The target was NinB, a recombination protein known from bacteriophage lambda. The site was a mostly helical surface, with aromatic and aliphatic side chains bordered by loops, and the binder was a 76-residue helical miniprotein.

Target sequence: MEAEFLFHETTKDAAWQHLKEALATNKPHRVIIKPWKSTRSLSQNATFHMWCGEISKYLCDNGSKFTPETVKEMLKHTFLGYEVTEMIDATTQHTERVRTMRKTSKLDAGEMFHFMGQVERWATGIGCFVTIPENSEYMKLKREQDA

Starting binder sequence: MSERERFGHLSPREVRLLVYALAKGWAALGLKAAGAPQEAVLRQLREYRRLVDQVESPDAREAALEDLEFLERRVQ

The two are predicted to dock like this:
């Protein structure tokens, strides 16, 4: 059976199980490990922005007025979070810790897929079934992971 | 049982409770990032639980409680 899996901290146990099953056949298999895409796919970004619009509409229909931009920022705060950088104040030489929100535009394709999976799971949990276009990069990656 | 059967029948009130709970989770993460006292952070998560406990749908309540476990780990 031909299979491709996202190999990530959250999927590593599932990937390991597939490798063990291949060994149990007592037949040689080819295993190819390639770096995930170094830049995010535009189709992932377009899909995520569409989801923010769908979630915004769903929330408004249920009495909670959130713009798509507010939904986007809320989801980033919850599932993507902050990064901390150290900066030196040029005049005082004191080190300052600056917390900045991580940007989706700086995620590689695997990181973006993981983030979008958390968004999809959360949306489903509140009754909002976001649209996953059949020809989207997200749908392709999801099929490969679930296969 | 499909996800639409599990989650497709939430009342508008239940949806609002879940959204308000998410806002409390967000507040907890923001307070943690800002270096607020741990008591203030945990107070937001207790409000999260109080809101989720009012959700009548068991599947939605269980999913939100799993999210609370995630949030609790994030603020340790």
């Amino acid at each position: 059976m031909e299979a491709e899996f996202l190999f990530h901290e959250t999927t590593k146990d599932a990937a390991w199980q597939h490798l063990k099953e291949a060994l149990a056949t007592n037949k040689p298999h080819r295993v190819i490990i390639k770096p995930w895409k170094s830049t995010r796919s535009l189709s992932q970004n377009a899909t995520f922005h569409m989801w923010c619009g769908e979630i915004s509409k769903y929330l408004c229909d249920n009495g909670s007025k959130f713009t798509p931009e507010t939904v986007k920022e809320m989801l980033k705060h919850t599932f993507l979070g902050y990064e901390v950088t150290e900066m030196i104040d040029a005049t005082t030489q004191h080190t300052e810790r600056v917390r900045t929100m991580r940007k989706t535009s700086k995620l590689d394709a695997g990181e973006m897929f993981h983030f979008m999976g958390q968004v999809e799971r959360w949306a489903t949990g509140i009754g909002c079934f976001v649209t996953i276009p059949e020809n989207s990069e997200y749908m392709k990656l999801k099929r490969e992971q679930d296969a | 049982m499909s996800e639409r059967e599990r989650f497709g029948h939430l009342s508008p009130r239940e949806v609002r409770l879940l959204v308000y709970a998410l806002a409390k989770g967000w507040a907890a993460l923001g307070l943690k990032a800002a270096g607020a006292p741990q008591e203030a952070v945990l107070r937001q998560l207790r409000e999260y639980r109080r809101l989720v406990d009012q959700v009548e749908s068991p599947d939605a309540r269980e999913a939100a409680l799993e999210d609370l476990e995630f949030l609790e780990r994030r603020v340790q």

All structures and binding effects described here were inferred by computation, not observed in experiments. Each variant made one substitution in the parent sequence, meaning the best binder up to that point, and was compared with it.

## Variant 1: R46E

Arg46, in binder helix 3, had no steady contact with NinB. When R46E was introduced into the parent sequence, predicted binding was essentially unchanged, and the parent was kept. Glutamate made no lasting contact either, which probably explains why reversing the charge mattered so little.

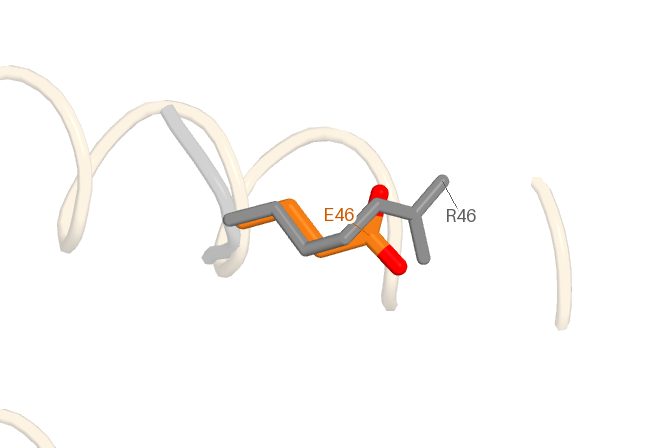
R46E, with the old side chain gray and the new one orange; target residues, blue in these close-ups, are too distant to be drawn here. The close-ups each come from a single predicted structure, whose polar contacts are dashed; only those that persist from model to model count as bonds in the text.

## Variant 2: F7D

Phe7, in binder helix 1, rested against target Thr124, Gly125 and Phe129. Put simply, F7D was predicted to make the binder stick far less tightly, and it was dropped. The variant could not be placed reliably on NinB. Aspartate presumably covered little of the surface the ring had occupied, and its charge would be costly to bury.

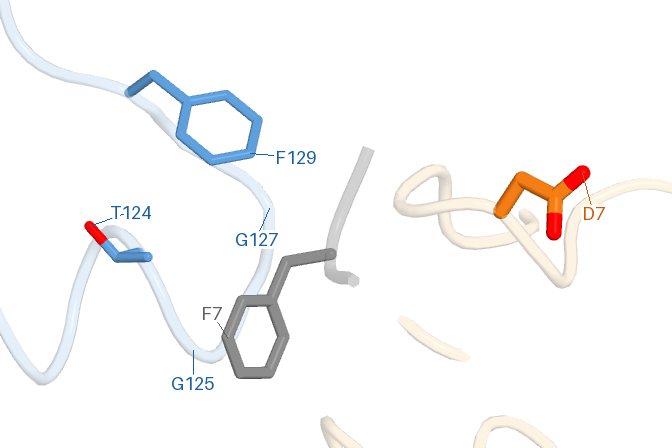
F7D overlaid on the parent pose, with target Thr124, Gly125, Gly127 and Phe129.

## Variant 3: L18Y

Leu18, in binder helix 2, made a hydrophobic contact with target Ile126. I'd call L18Y a heavy loser for predicted binding, so leucine stayed. No trustworthy bound arrangement emerged, but a plausible reading is that the longer, rigid tyrosine did not fit the space leucine used.

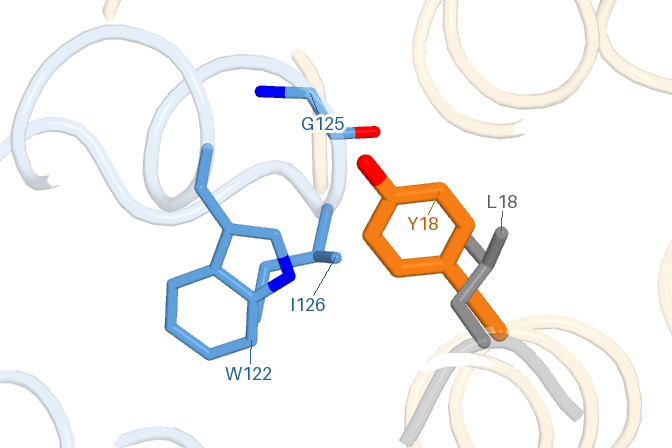
L18Y overlaid on the parent pose, with target Trp122, Gly125 and Ile126.

## Variant 4: R74T

Arg74, in binder helix 4, hydrogen-bonded to the backbone of target Thr78. With R74T in place, modelled binding remained about the same, and the substitution was not adopted. Threonine only grazed target Arg99, and a backbone hydrogen bond between binder Ala33 and that arginine disappeared. Apparently neither lost hydrogen bond had contributed much, as often happens where water can take over.

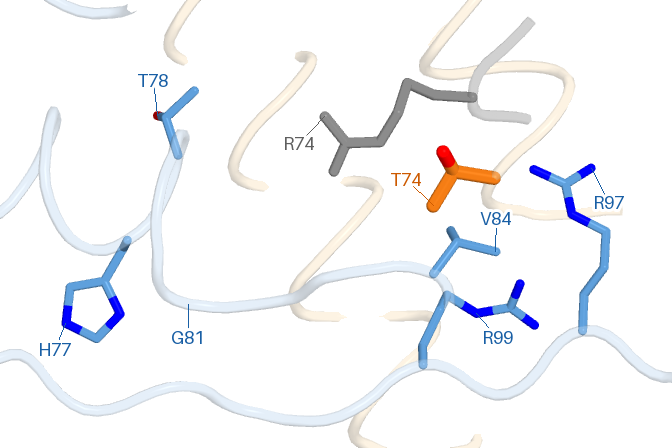
R74T, with target residues including His77, Thr78, Gly81 and Arg99.

## Variant 5: E3W

Glu3, in binder helix 1, lay against target Thr124. In short, E3W gave a much weaker predicted grip and was discarded. The complex was too uncertain for new contacts to be read. The bulky indole may have kept helix 1 from settling against the target.

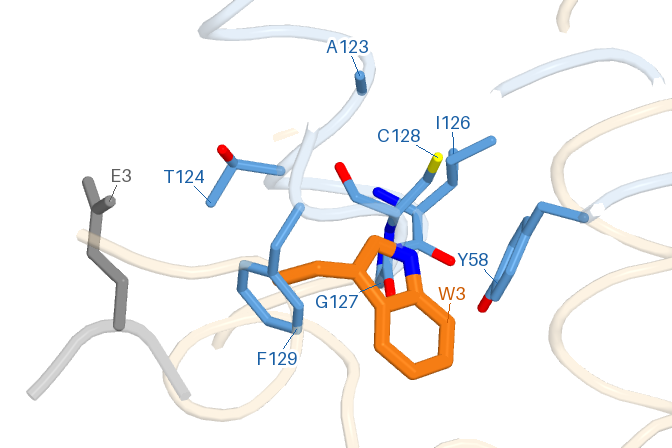
E3W overlaid on the parent pose, with target residues including Tyr58, Thr124, Ile126 and Phe129.

## Variant 6: F7A

This substitution removed the binder's Phe7 ring from its place against target Thr124, Gly125 and Phe129. I'd count F7A a loser for computed binding, and phenylalanine was retained. The variant had no dependable docked position. Since alanine adds no charge, the result suggested that losing the ring's packing was harmful in itself.

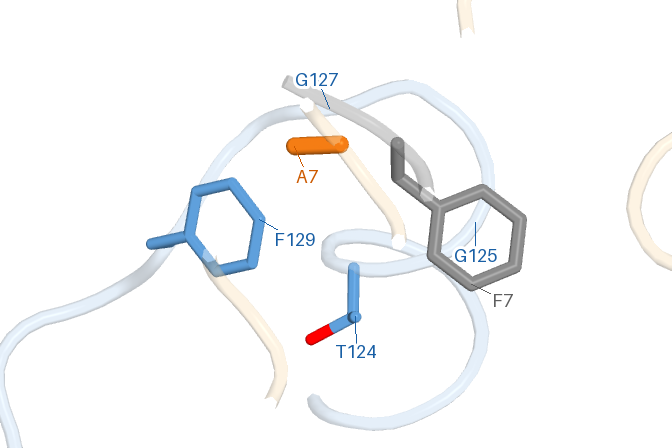
F7A, with target Thr124, Gly125, Gly127 and Phe129.

## Variant 7: V15I

Val15, in binder helix 2, touched target Tyr58 and Asn62. When V15I was introduced, predicted binding hardly moved, and valine stayed. Isoleucine met the same partners. Both side chains are hydrophobic and beta-branched, and the extra carbon seemed to be accommodated without adding anything useful.

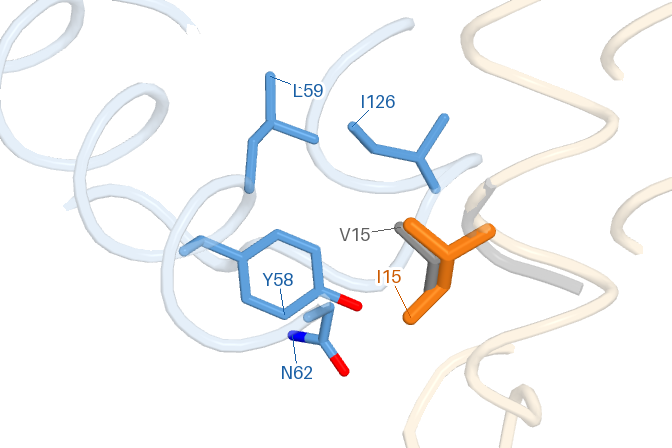
V15I, with target Tyr58, Leu59, Asn62 and Ile126.

## Variant 8: R74K

Here lysine replaced binder Arg74, the hydrogen-bond donor to the target's Thr78 backbone. Put simply, R74K was expected to leave the binder sticking about as before, so the parent sequence stood. Lysine kept the positive charge but only brushed target Thr78 and Gly81. Together with R74T, this suggested that the arginine's hydrogen bond was dispensable.

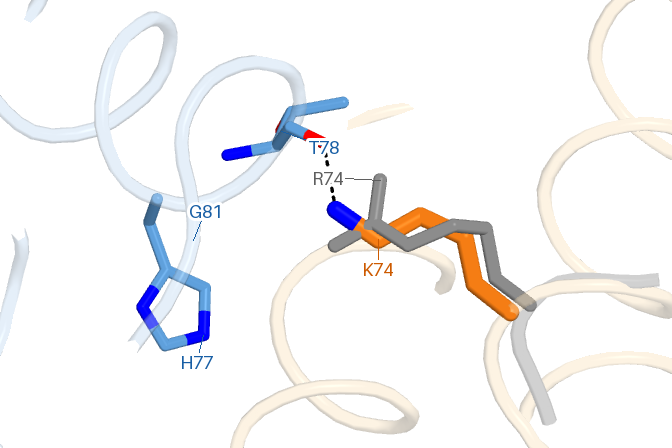
R74K, with target His77, Thr78 and Gly81.

## Variant 9: P12R

Pro12, early in binder helix 2, had only a glancing contact with target Asn62. I'd call P12R neutral for predicted binding, and it was not carried forward. Arginine leaned on target Asn62 and hydrogen-bonded to the backbone of neighbouring Asp61. The cost of ordering and desolvating a long, charged side chain may have cancelled those gains.

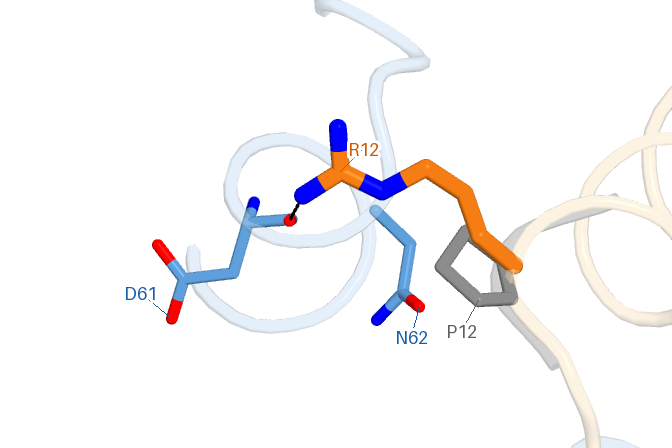
P12R, with target Asp61 and Asn62.

## Variant 10: G8K

Gly8, in the loop after binder helix 1, scarcely reached target Phe129. When G8K was introduced, predicted binding improved greatly, and this variant became the parent sequence.

Lysine itself still only skimmed Phe129. Elsewhere, binder Arg4 gained a hydrogen bond to the backbone of target Val130, while binder Val19 exchanged target Phe66 for Asn62 and Ser64. Binder Glu3 and Leu22 lost touch with target Thr124 and Thr78, respectively. Lysine's own contact did not explain the gain. Replacing a flexible glycine may have steadied the loop and let the adjoining helices seat better.

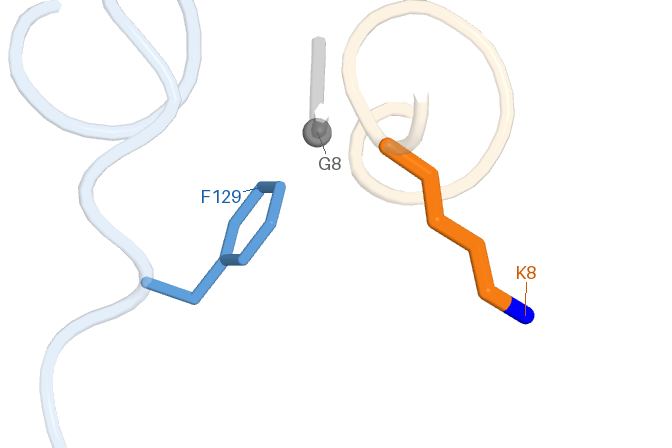
G8K, with target Phe129.

## Variant 11: L71Y

Leu71, in binder helix 4, made no persistent contact with NinB. In plain terms, L71Y made the modelled binder hold on far less tightly, and it was rejected. Tyrosine did reach target Thr78, so the contacts alone did not account for the loss. The larger ring might have disturbed the packing of the binder's own helices.

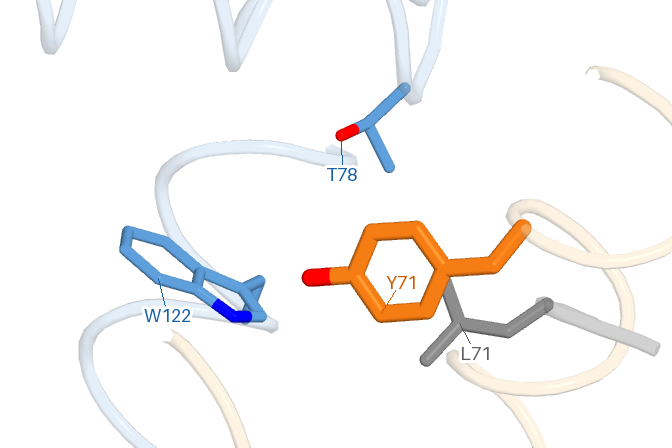
L71Y, with target Thr78 and Trp122.

## Variant 12: A23Y

Ala23, in binder helix 2, sat against target Phe66. I'd rate A23Y a major loser for predicted binding, and alanine remained. Where the variant would sit was unclear. If a methyl group already reached the target, there was probably no room for a whole aromatic ring.

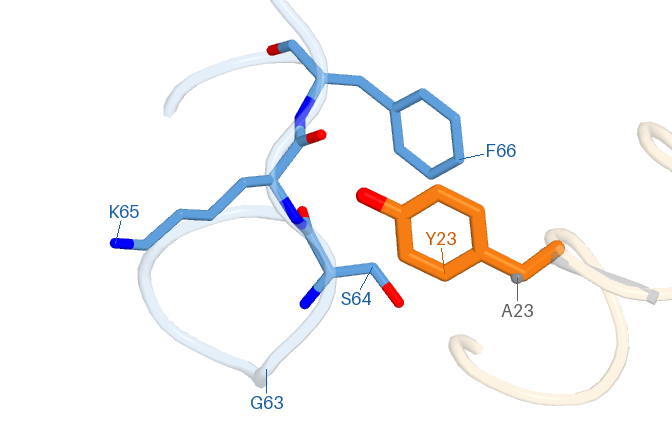
A23Y overlaid on the parent pose, with target Gly63, Ser64, Lys65 and Phe66.

## Variant 13: W26M

Trp26, in binder helix 2, had contacted target His77 in the starting design, but in the current parent it nestled among target Leu59, Phe66, Val71, Met74 and Trp122. When W26M was introduced, computed binding weakened sharply, so tryptophan was kept. No convincing complex was obtained. Methionine is hydrophobic too, but its slender, flexible chain likely could not fill this pocket as the broad indole did.

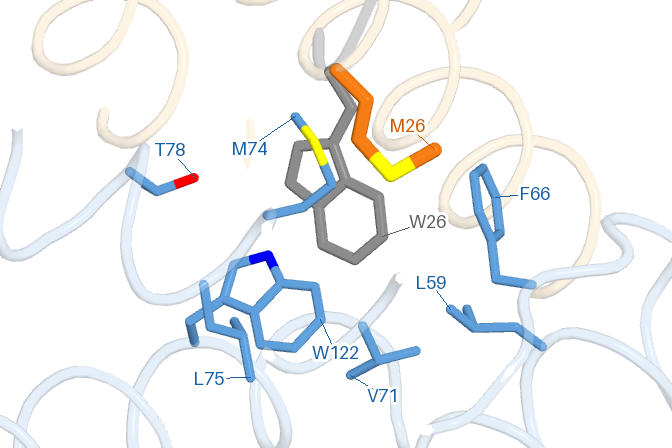
W26M overlaid on the parent pose, with target residues including Leu59, Phe66, Val71, Met74 and Trp122.

## Variant 14: L22V

Leu22, a helical turn before Trp26 in the binder, pressed against target Leu59 and Trp122. Put simply, L22V was predicted to make the binder stick much more tightly, and it joined G8K in the parent sequence.

Valine kept those partners and added target Ile126, while binder Val19 gained a backbone hydrogen bond with target Ser64. My inference is that the shorter side chain let helix 2 settle more snugly, which would explain how a smaller residue reached a new partner.

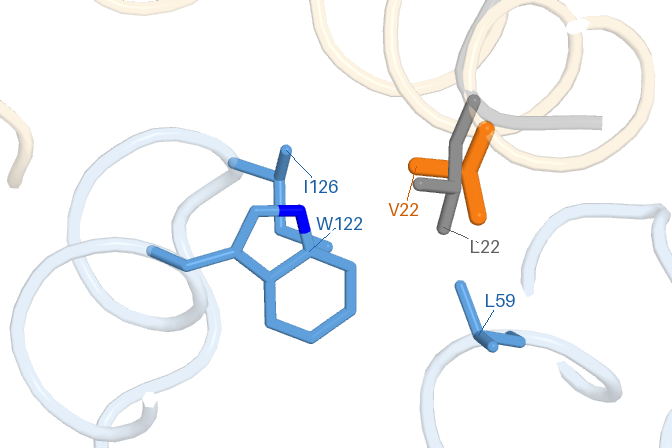
L22V, with target Leu59, Trp122 and Ile126.

## Variant 15: F7Q

In the updated parent, binder Phe7 still covered target Thr124, Gly125 and Phe129. I'd call F7Q a loser for modelled binding, and it was set aside. Of those partners, glutamine retained only Phe129. Charged, small and polar replacements had all fared worse, consistent with this patch preferring a broad, nonpolar face.

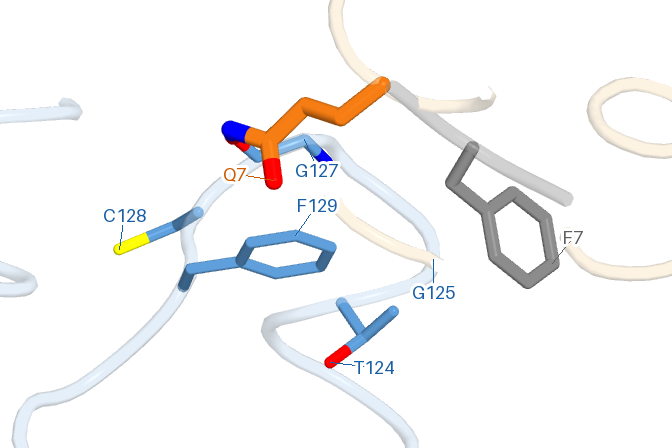
F7Q, with target Thr124, Gly125, Gly127, Cys128 and Phe129.

## Variant 16: V19L

Val19, in binder helix 2, contacted target Leu59, Asn62 and Ser64, with a backbone hydrogen bond to the serine. When V19L was introduced, predicted binding fell steeply, and the parent sequence was retained.

Leucine reached target Tyr58 and Ile126 and kept Leu59 and Asn62, but gave up Ser64. Binder Val15 lost target Tyr58 and Asn62, and binder Tyr20 lost target Gly63, although binder Arg74 picked up target His77. The longer side chain probably propped this part of helix 2 away from NinB, making contacts at its neighbours' expense.

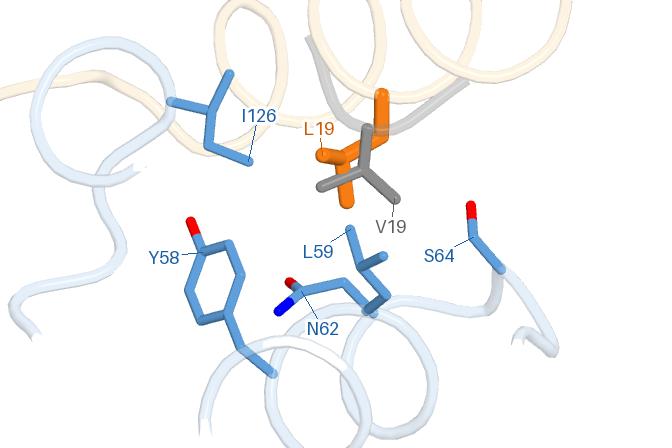
V19L, with target Tyr58, Leu59, Asn62, Ser64 and Ile126.

The best design overall carried G8K and L22V, and its predicted binding was far better than that of the starting binder.

Final binder sequence: MSERERFKHLSPREVRLLVYAVAKGWAALGLKAAGAPQEAVLRQLREYRRLVDQVESPDAREAALEDLEFLERRVQ

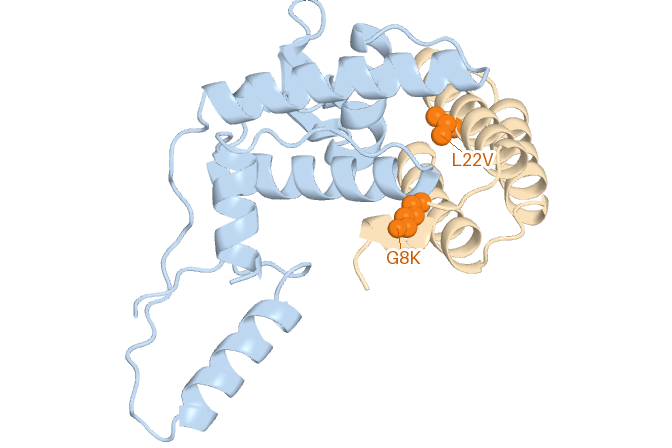
The final complex, with the target pale blue, the binder pale orange and the side chains that differ from the start as orange spheres.

For this face of NinB, the predictions favored a closely fitted, hydrophobic helix 2 in the binder. They preferred a large aromatic, Trp26, in the pocket lined by target Leu59, Phe66, Val71, Met74, Leu75 and Trp122. Along the same helix they favored compact side chains at Val19, Val22 and Ala23, with aliphatic Leu18 against target Ile126. Outside that helix, they favored the binder's Phe7 ring over target Thr124, Gly125 and Phe129, and lysine over glycine at binder position 8.

Binder positions 12, 15, 46 and 74 tolerated the replacements tried, with no clear predicted benefit. The predictions argued against giving up the rings at positions 7 and 26, and against adding bulk at 3, 18, 19, 23 or 71, even where the larger side chain reached new target residues.